# Interface changes in a minibinder for a methyltransferase FkbM domain-containing protein

The target was a methyltransferase FkbM domain-containing protein from Cyanophyceae.

Target sequence: MVAMATKELVRKILPPSIVIHLMAAMNCYSGEPELKLLKFLVEPTKNSIDIGANKGVYTHFLSQLSRHVFAYEPNPELAKFLVQAVRSNVSVYPIALSDTEGQAILSIPIVDNFVYDQLGTLENNPAPVEPTRSETYKVPLERLDDRGHTNVGFIKIDVEGHEEAVIDGAIDLLTRQHPNLVIEIEQKHHPNKDISEIFSKILALGYEGFFLLDNKLRSLNEFSPEKHQDLRNYRGLSSLGKTYVCNFIFKPKLA

Starting binder sequence: MTPEEQEAKEQAKASIERAREEARKGGPNAPLKLEILDELEEAVDEDDPDSIKFFMLNLKETANR

Predicted complex (target, then binder):
Amino acid sequence: MVAMATKELVRKILPPSIVIHLMAAMNCYSGEPELKLLKFLVEPTKNSIDIGANKGVYTHFLSQLSRHVFAYEPNPELAKFLVQAVRSNVSVYPIALSDTEGQAILSIPIVDNFVYDQLGTLENNPAPVEPTRSETYKVPLERLDDRGHTNVGFIKIDVEGHEEAVIDGAIDLLTRQHPNLVIEIEQKHHPNKDISEIFSKILALGYEGFFLLDNKLRSLNEFSPEKHQDLRNYRGLSSLGKTYVCNFIFKPKLA
Amino acid sequence: MTPEEQEAKEQAKASIERAREEARKGGPNAPLKLEILDELEEAVDEDDPDSIKFFMLNLKETANR
Repeated sequence: MVAMATKELVRKILPPSIVIHLMAAMNCYSGEPELKLLKFLVEPTKNSIDIGANKGVYTHFLSQLSRHVFAYEPNPELAKFLVQAVRSNVSVYPIALSDTEGQAILSIPIVDNFVYDQLGTLENNPAPVEPTRSETYKVPLERLDDRGHTNVGFIKIDVEGHEEAVIDGAIDLLTRQHPNLVIEIEQKHHPNKDISEIFSKILALGYEGFFLLDNKLRSLNEFSPEKHQDLRNYRGLSSLGKTYVCNFIFKPKLA
Repeated sequence: MTPEEQEAKEQAKASIERAREEARKGGPNAPLKLEILDELEEAVDEDDPDSIKFFMLNLKETANR
């Protein structure tokens, strides 16, 4: 709570470009061990795509490692922040990627006088906490394959339950350009399906899967939601040393 | 550790050192290749086959660039 209030005050006072740098540094030290692997996943002469860019932590690091970064963030307030915060080799699109084109309703729950923007959803899933109200936005819906991206070496996907639709809209890119992938997938966003079905779809495209457990790489076949995504094992600071695994790394098998 | 396991580990590390010698000859990917080879050696020392698989894919990827 105090750390969240401090972050909110800093965002109000400092330029967005400095806020994104501070948030990226904090996440590098405290929250996303997969960030240290980006130097092995990103090719400097190729483009990267950040799908569900949020407050731009991945966008920030990708912009330092890639020729160009294409950031997709359907929340228009976060997209406005990103446009002001990012380097000149980043393009920001307030677009929801999916398996079809059109428009979608984005609902953002508001909890305890904060905008709960990291929990925005496209799948009409219930809010994960006790929101007092929600803001809604009508946003463009497009397929990644219709965006005409070339020379793509890396894609981050973090869309809170919409991952399969994003992948279905990107089959041509994935099978022709073979980017490395980091995908955030949580069983809690898929209440009536096994996320192994999403893994199987990606593996069928010619990928090998991995995840980090206690800062060690493990093959995806060792993953179990019961062991690695049980929320009873993730208790904020009190669960230091226990890993809640939500990021999965995919590398193409091809030569 | 059995003698067979010790020999296999030593052979893997010798192969890594030969790859380091090739990478030290230079090229645009030399620094990255050396980092990957360091990670591979650590994975071999720790008997960590998943890390070996991951970094072998990385090494193959850099050869295809």

All structures and effects reported here were computed predictions, and none was measured.

## 1. Candidate F55W

F55W was predicted to strengthen binding relative to the starting design. In the binder's third helix, F55 had rested against target F40 and L217. Tryptophan kept those contacts and also reached target L37, suggesting that its larger ring covered this hydrophobic patch more fully. Although binder N58 lost a hydrogen bond to target K251, this candidate became the baseline.

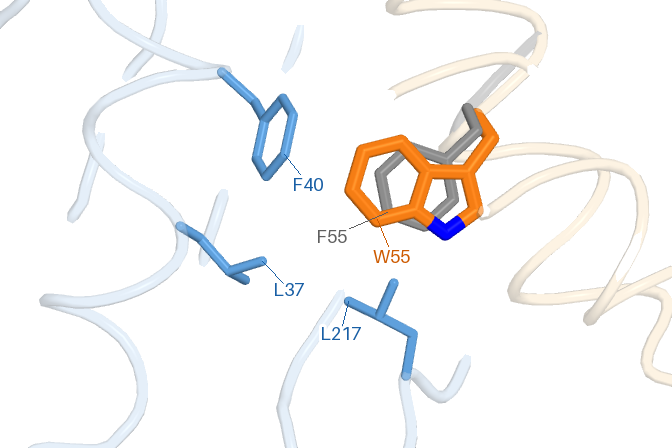
F55W is shown with the old side chain in gray, the new one in orange and target L37, F40 and L217 in blue. Only one of the repeated predictions is pictured each time, with dashes for its possible hydrogen bonds; some don't hold up in repeat predictions, and the text doesn't count them.

## 2. Candidate D48E, F54H

With D48E and F54H, the modelled interface deteriorated sharply, and the binder could not be placed reliably. Binder loop residue D48 had formed a salt bridge with target R218, while F54, in the third helix, had lain against target L41, F210, L217 and K251. The smaller, more polar histidine may have suited that largely nonpolar site poorly, but neither change was tested alone.

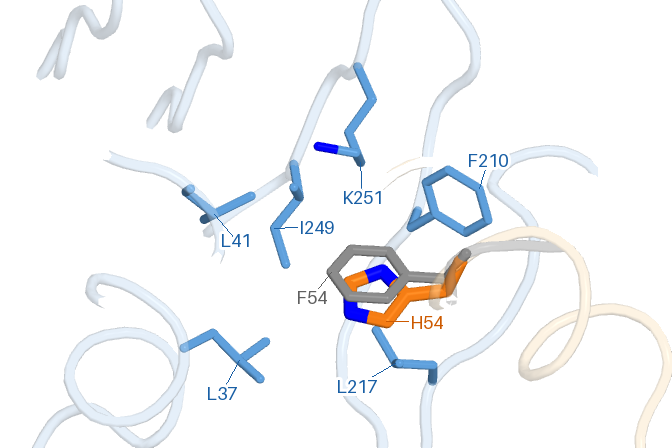
F54H is overlaid on the baseline pose, near target L41, F210, L217 and K251.

## 3. Candidate L57Y, E61K

L57Y and E61K made predicted binding much weaker and left the binding mode uncertain. In the third helix, binder L57 had contacted target E208, F210 and K251, and E61 had made a hydrogen bond to target N180 and a salt bridge to K251. Repulsion between the new lysine and K251, or crowding by tyrosine, could have contributed.

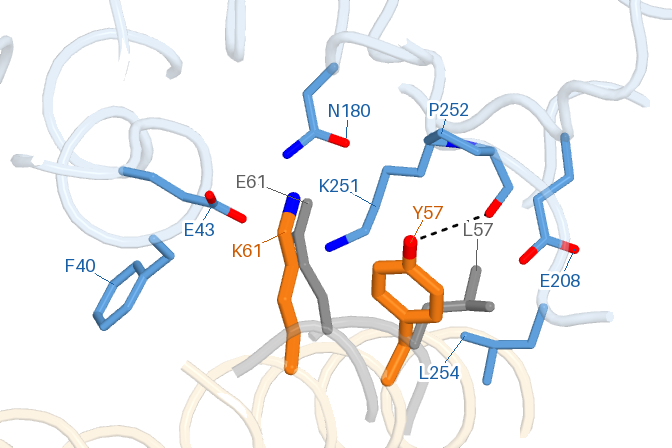
L57Y and E61K are shown with target N180, E208 and K251.

## 4. Candidate E35Y, F54I

Combining E35Y with F54I was predicted to weaken binding greatly, with no dependable pose remaining. Binder E35, in the second helix, had paired with target K39 and touched F40, and tyrosine lacked the charge for that salt bridge. Isoleucine kept position 54 hydrophobic but could not reproduce a flat aromatic ring. Either loss might have mattered.

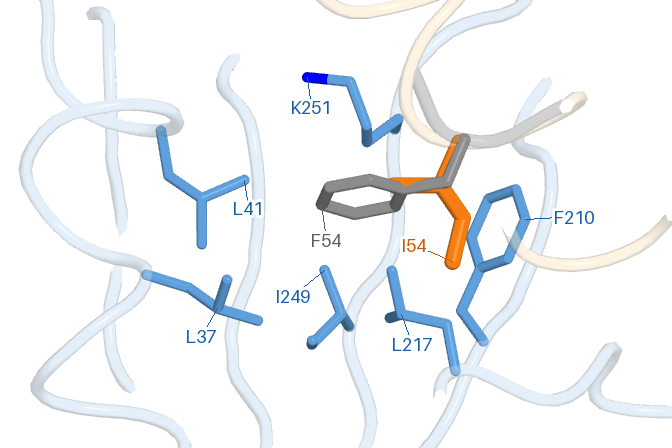
F54I is superimposed on the baseline pose, beside target L41, F210, L217 and K251.

## 5. Candidate E46D, K53Y

E46D and K53Y produced a much poorer modelled interface. In the second helix, the shorter D46 retained the salt bridge to target K216. In the third, Y53 stayed against target F210 but replaced the lysine's salt bridge to E208 with a hydrogen bond. Binder F54 also lost target L41, and binder L57 lost E208. The missing charge pair and disturbed packing were plausible causes, although the two changes were not separated.

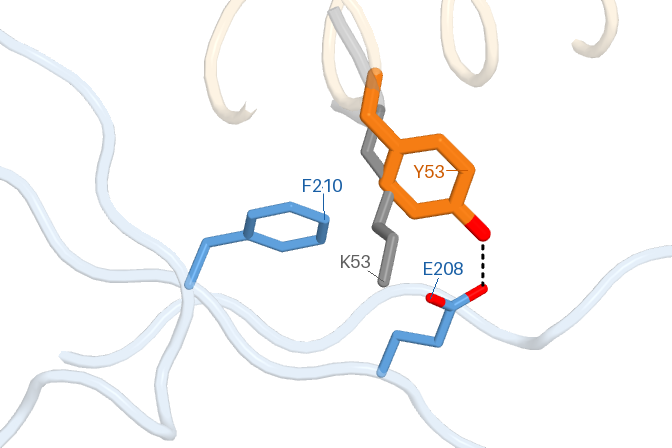
K53Y is shown with target E208 and F210.

## 6. Candidate F54K, K60H

For F54K with K60H, predicted binding was far weaker, and the model did not settle on a trustworthy arrangement. Lysine put a charge where the binder's phenyl ring had met hydrophobic side chains, close to the positive target K251. Binder K60, further along the helix, had touched target L254 and hydrogen-bonded to its backbone, so that contact was also at risk.

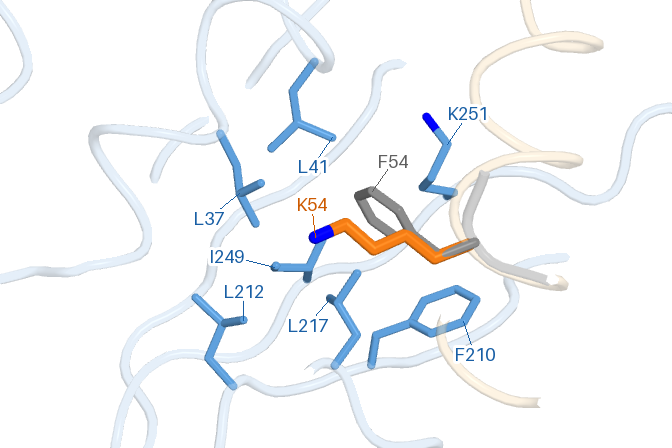
F54K is laid onto the baseline pose, among target L41, F210, L217 and K251.

## 7. Candidate R65L

R65L was predicted to weaken binding substantially. The binder's C-terminal arginine had both lain against target loop residue E43 and formed a salt bridge with it. Leucine preserved only the packing, which suggested that this carboxylate needed a charged or polar partner.

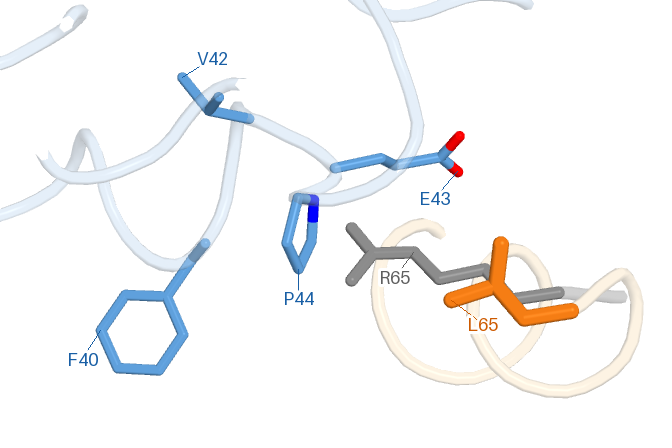
R65L is shown with target F40, V42, E43 and P44.

## 8. Candidate R65N

With R65N, the modelled interface deteriorated, though less than with leucine. Asparagine offered target E43 a hydrogen bond in place of the salt bridge, and binder D48 lost its pairing with target R218. A neutral polar group appeared to be only a partial substitute for arginine.

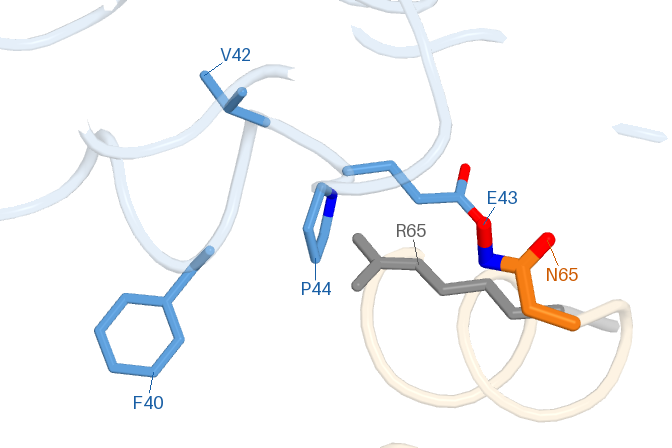
R65N is shown beside target E43 and its neighbors V42 and P44.

## 9. Candidate E61Q

E61Q left predicted binding essentially unchanged. Glutamine kept the hydrogen bond to target N180, exchanged the K251 salt bridge for a hydrogen bond and added contact with target L254. The negative charge therefore seemed dispensable when both polar partners remained engaged. The baseline retained E61.

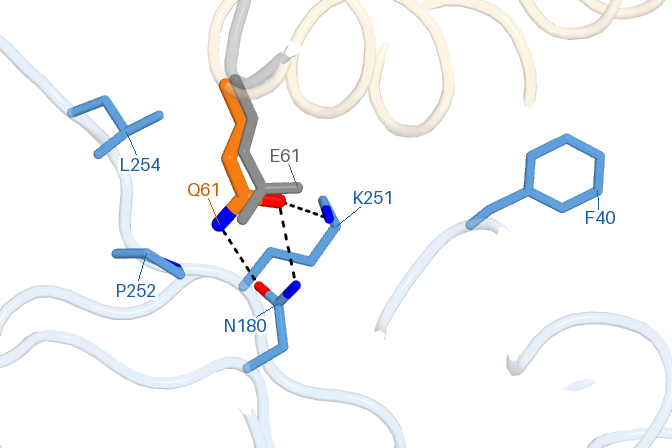
E61Q is shown with target N180, K251 and L254.

## 10. Candidate R65F

R65F gave much weaker predicted binding. The ring rested against target E43 without replacing the salt bridge, and the link between binder D48 and target R218 disappeared again. Both nonpolar replacements had thus fared worse than asparagine, consistent with a preference for a hydrogen-bond donor, ideally a positive one.

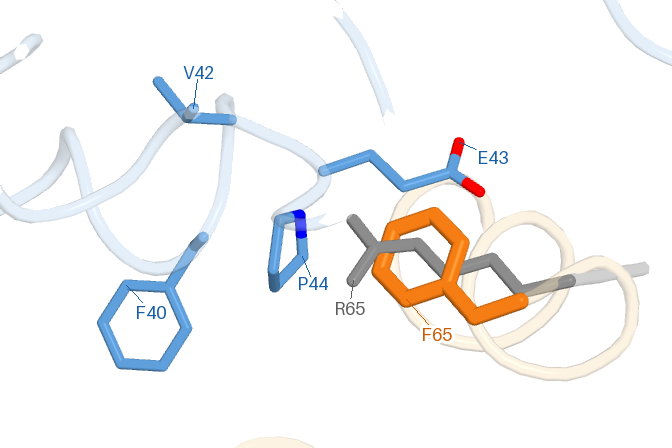
R65F is shown near target F40, V42, E43 and P44.

## 11. Candidate L32F, K60R

When L32F was paired with K60R, the modelled interface deteriorated markedly. In the second helix, F32 contacted target F40 just as leucine had. R60 only grazed target L254 and lacked the lysine's backbone hydrogen bond, while binder W55 lost contact with target L217. The larger side chains may have shifted the binder, but their separate effects were unknown.

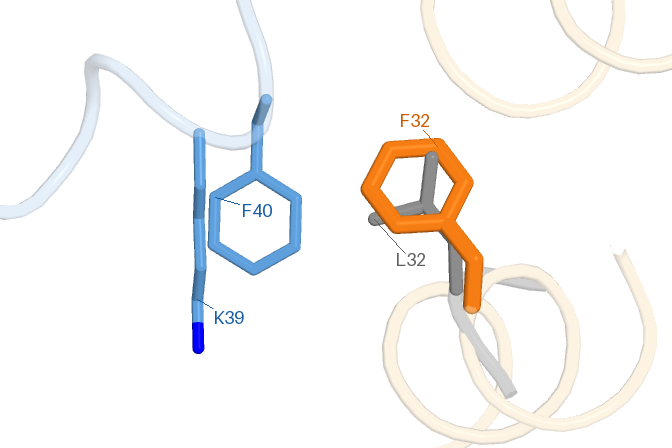
L32F is shown with target K39 and F40.

## 12. Candidate D48E, E61L

D48E together with E61L was predicted to weaken binding. The longer E48 switched its salt bridge from target R218 to K216, and binder E46 lost its own bridge to K216. L61 touched target L254 but could not bond to N180 or K251. Since glutamine had been tolerated there, lost hydrogen bonding was a possible cause, as were the rearranged charge pairs.

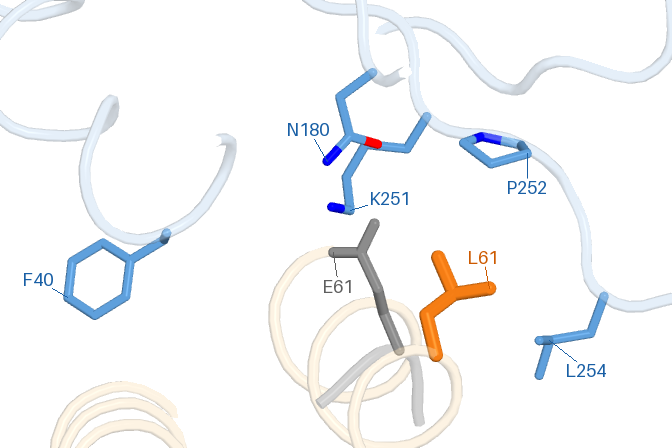
E61L is shown among target N180, K251 and L254.

## 13. Candidate D50Q

After D50Q, predicted binding was much weaker. In the third helix, binder D50 had contacted target R218 and S219 and hydrogen-bonded to the S219 backbone, despite lying near the like-charged E222. Glutamine removed that charge and kept the packing, but lost the hydrogen bond. Binder D48 also parted from target R218, and W55 from L217, although binder N58 regained its bond to K251. The short aspartate probably anchored this region, outweighing any repulsion.

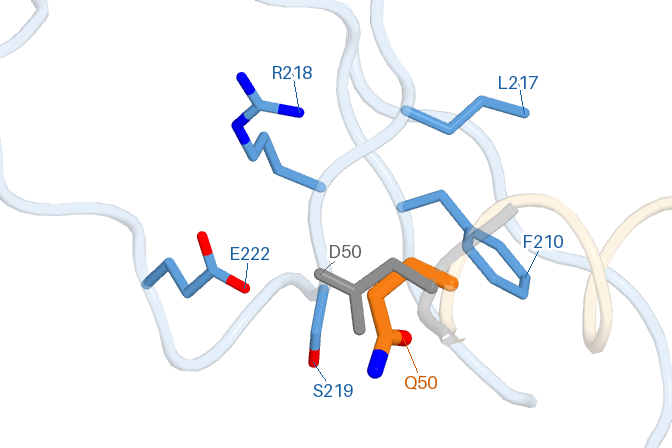
D50Q is shown with target L217, R218, S219 and E222.

## 14. Candidate F54Y, K60E

F54Y with K60E caused the modelled interface to deteriorate. Y54 retained target F210, L217 and K251 but lost L41, perhaps because the hydroxyl displaced the ring. E60 still touched target L254 but lacked the backbone hydrogen bond. A new bond from binder R65 to the target F40 backbone did not compensate, and neither change could be blamed alone.

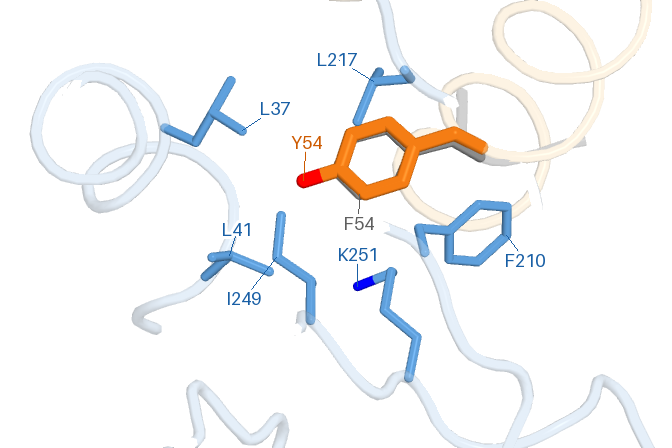
F54Y is shown with target L41, F210, L217 and K251.

## 15. Candidate K53P, F54R

K53P and F54R were predicted to weaken binding severely, and the binder's position became unreliable. Proline could not maintain the salt bridge to target E208 and was likely to distort the third helix. Arginine introduced a charge at the adjacent, largely hydrophobic site. Either could have been disruptive.

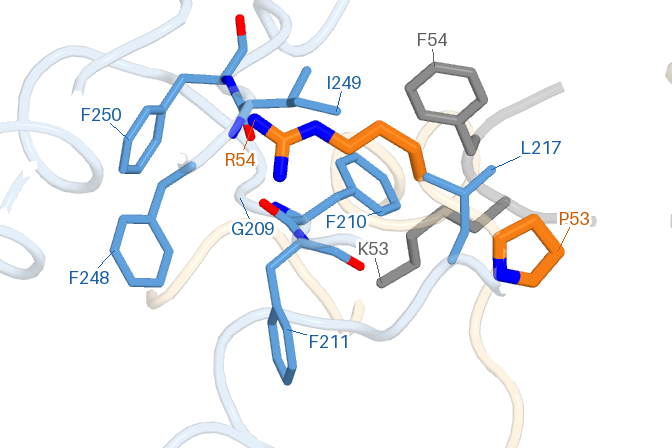
F54R and K53P are overlaid on the baseline pose, near target F210, L217 and I249.

## 16. Candidate L37A, S51A

With binder changes L37A and S51A, the modelled interface improved. Position 37, in the second helix, had no consistent target contact before or after, and position 51, in the third, only brushed target L217 in both forms. The contacts did not explain the gain, although alanine's greater helix propensity relative to serine may have helped. Both changes joined F55W in the baseline.

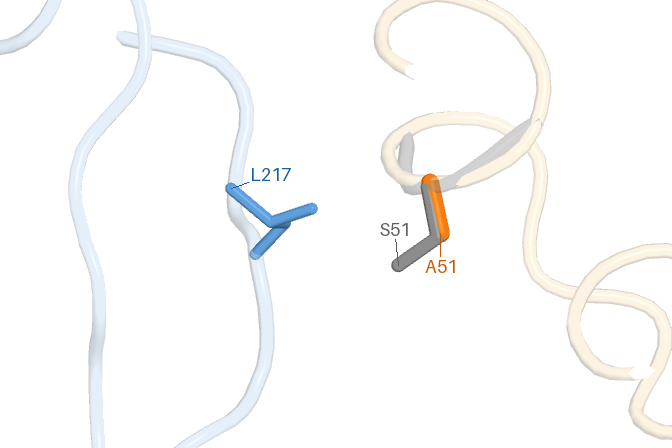
S51A is shown beside target L217.

## 17. Candidate K33L, N58T

K33L and N58T gave stronger predicted binding. Neither residue at position 33, in the second helix, made lasting contact with the target. In the third helix, N58 had rested against target K251, whereas T58 approached F40 and K251 only lightly. The contacts offered no clear explanation, and both changes were carried into the baseline together.

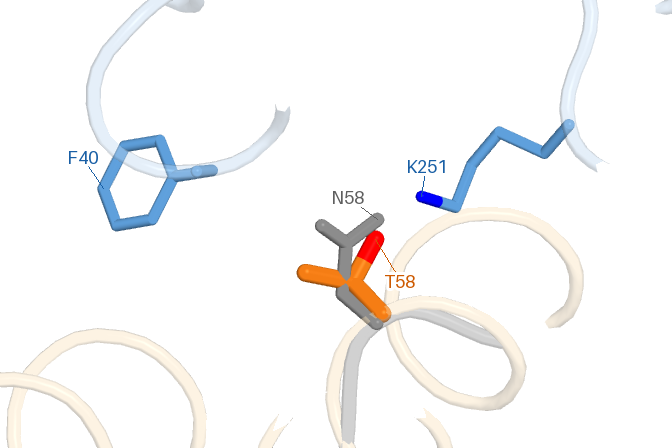
N58T is shown with target F40 and K251.

## 18. Candidate L57R, E61T

L57R with E61T was predicted to weaken binding. R57 gained a salt bridge to target E208 but gave up leucine's packing against E208, F210 and K251. The shorter T61 touched target L254 without bonding to N180 or K251. Binder T58 gained a hydrogen bond to K251, while F54 lost target L41. The new polar contacts apparently did not offset these combined losses.

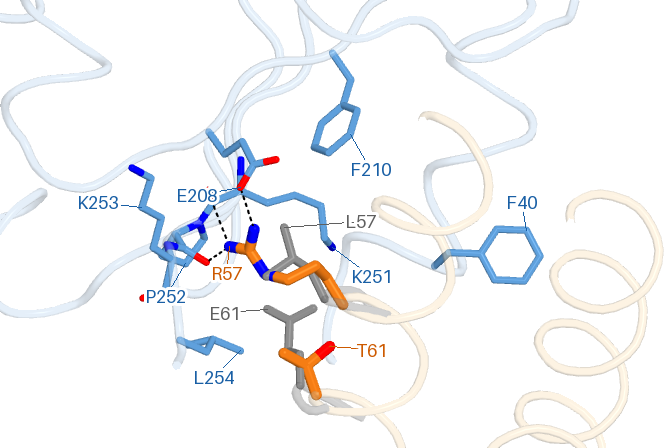
L57R and E61T are shown with target E208, F210, K251 and L254.

## Final design and target preferences

The best design was candidate 17, carrying K33L, L37A, S51A, F55W and N58T. Its interface was modelled with confidence, and its predicted binding was much stronger than that of the starting design.

Final binder sequence: MTPEEQEAKEQAKASIERAREEARKGGPNAPLLLEIADELEEAVDEDDPDAIKFWMLTLKETANR

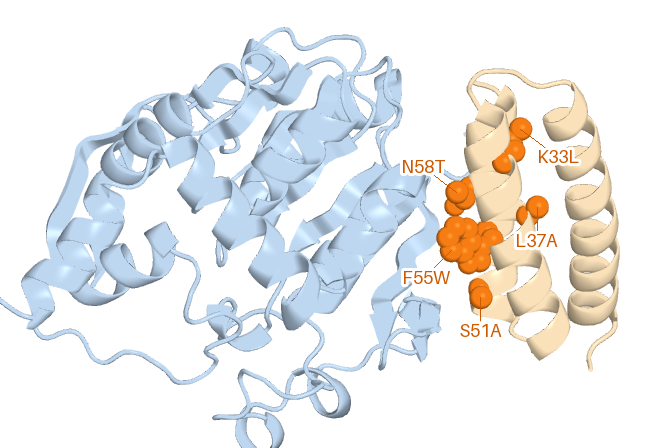
The final complex is shown with the target in pale blue, the binder in pale orange and side chains differing from the start as orange spheres.

The predictions favored a hydrophobic center, with binder W55 against target L37, F40 and L217, and binder F54 against target L41, F210, L217, I249 and K251. Binder L32 and I36 also covered target F40, and L57 lay against F210. Every candidate replacing F54 or L57 fared worse, although each carried a second change.

Around this center, the predictions favored matched polar side chains. Single changes supported a positive residue at binder position 65 for target E43, aspartate at 50 for the S219 backbone, and glutamate or glutamine at 61 for N180 and K251. The final design also retained salt bridges from binder E35, E46, D48 and K53 to target K39, K216, R218 and E208, respectively, though these were not tested individually.

The predictions argued against nonpolar residues at position 65 and against trading the backbone hydrogen bond of D50 for relief of its charge repulsion. Less directly, they disfavored polar or non-aromatic residues at 54, removal of the charge at 53, and side chains at 61 unable to bond with N180 and K251.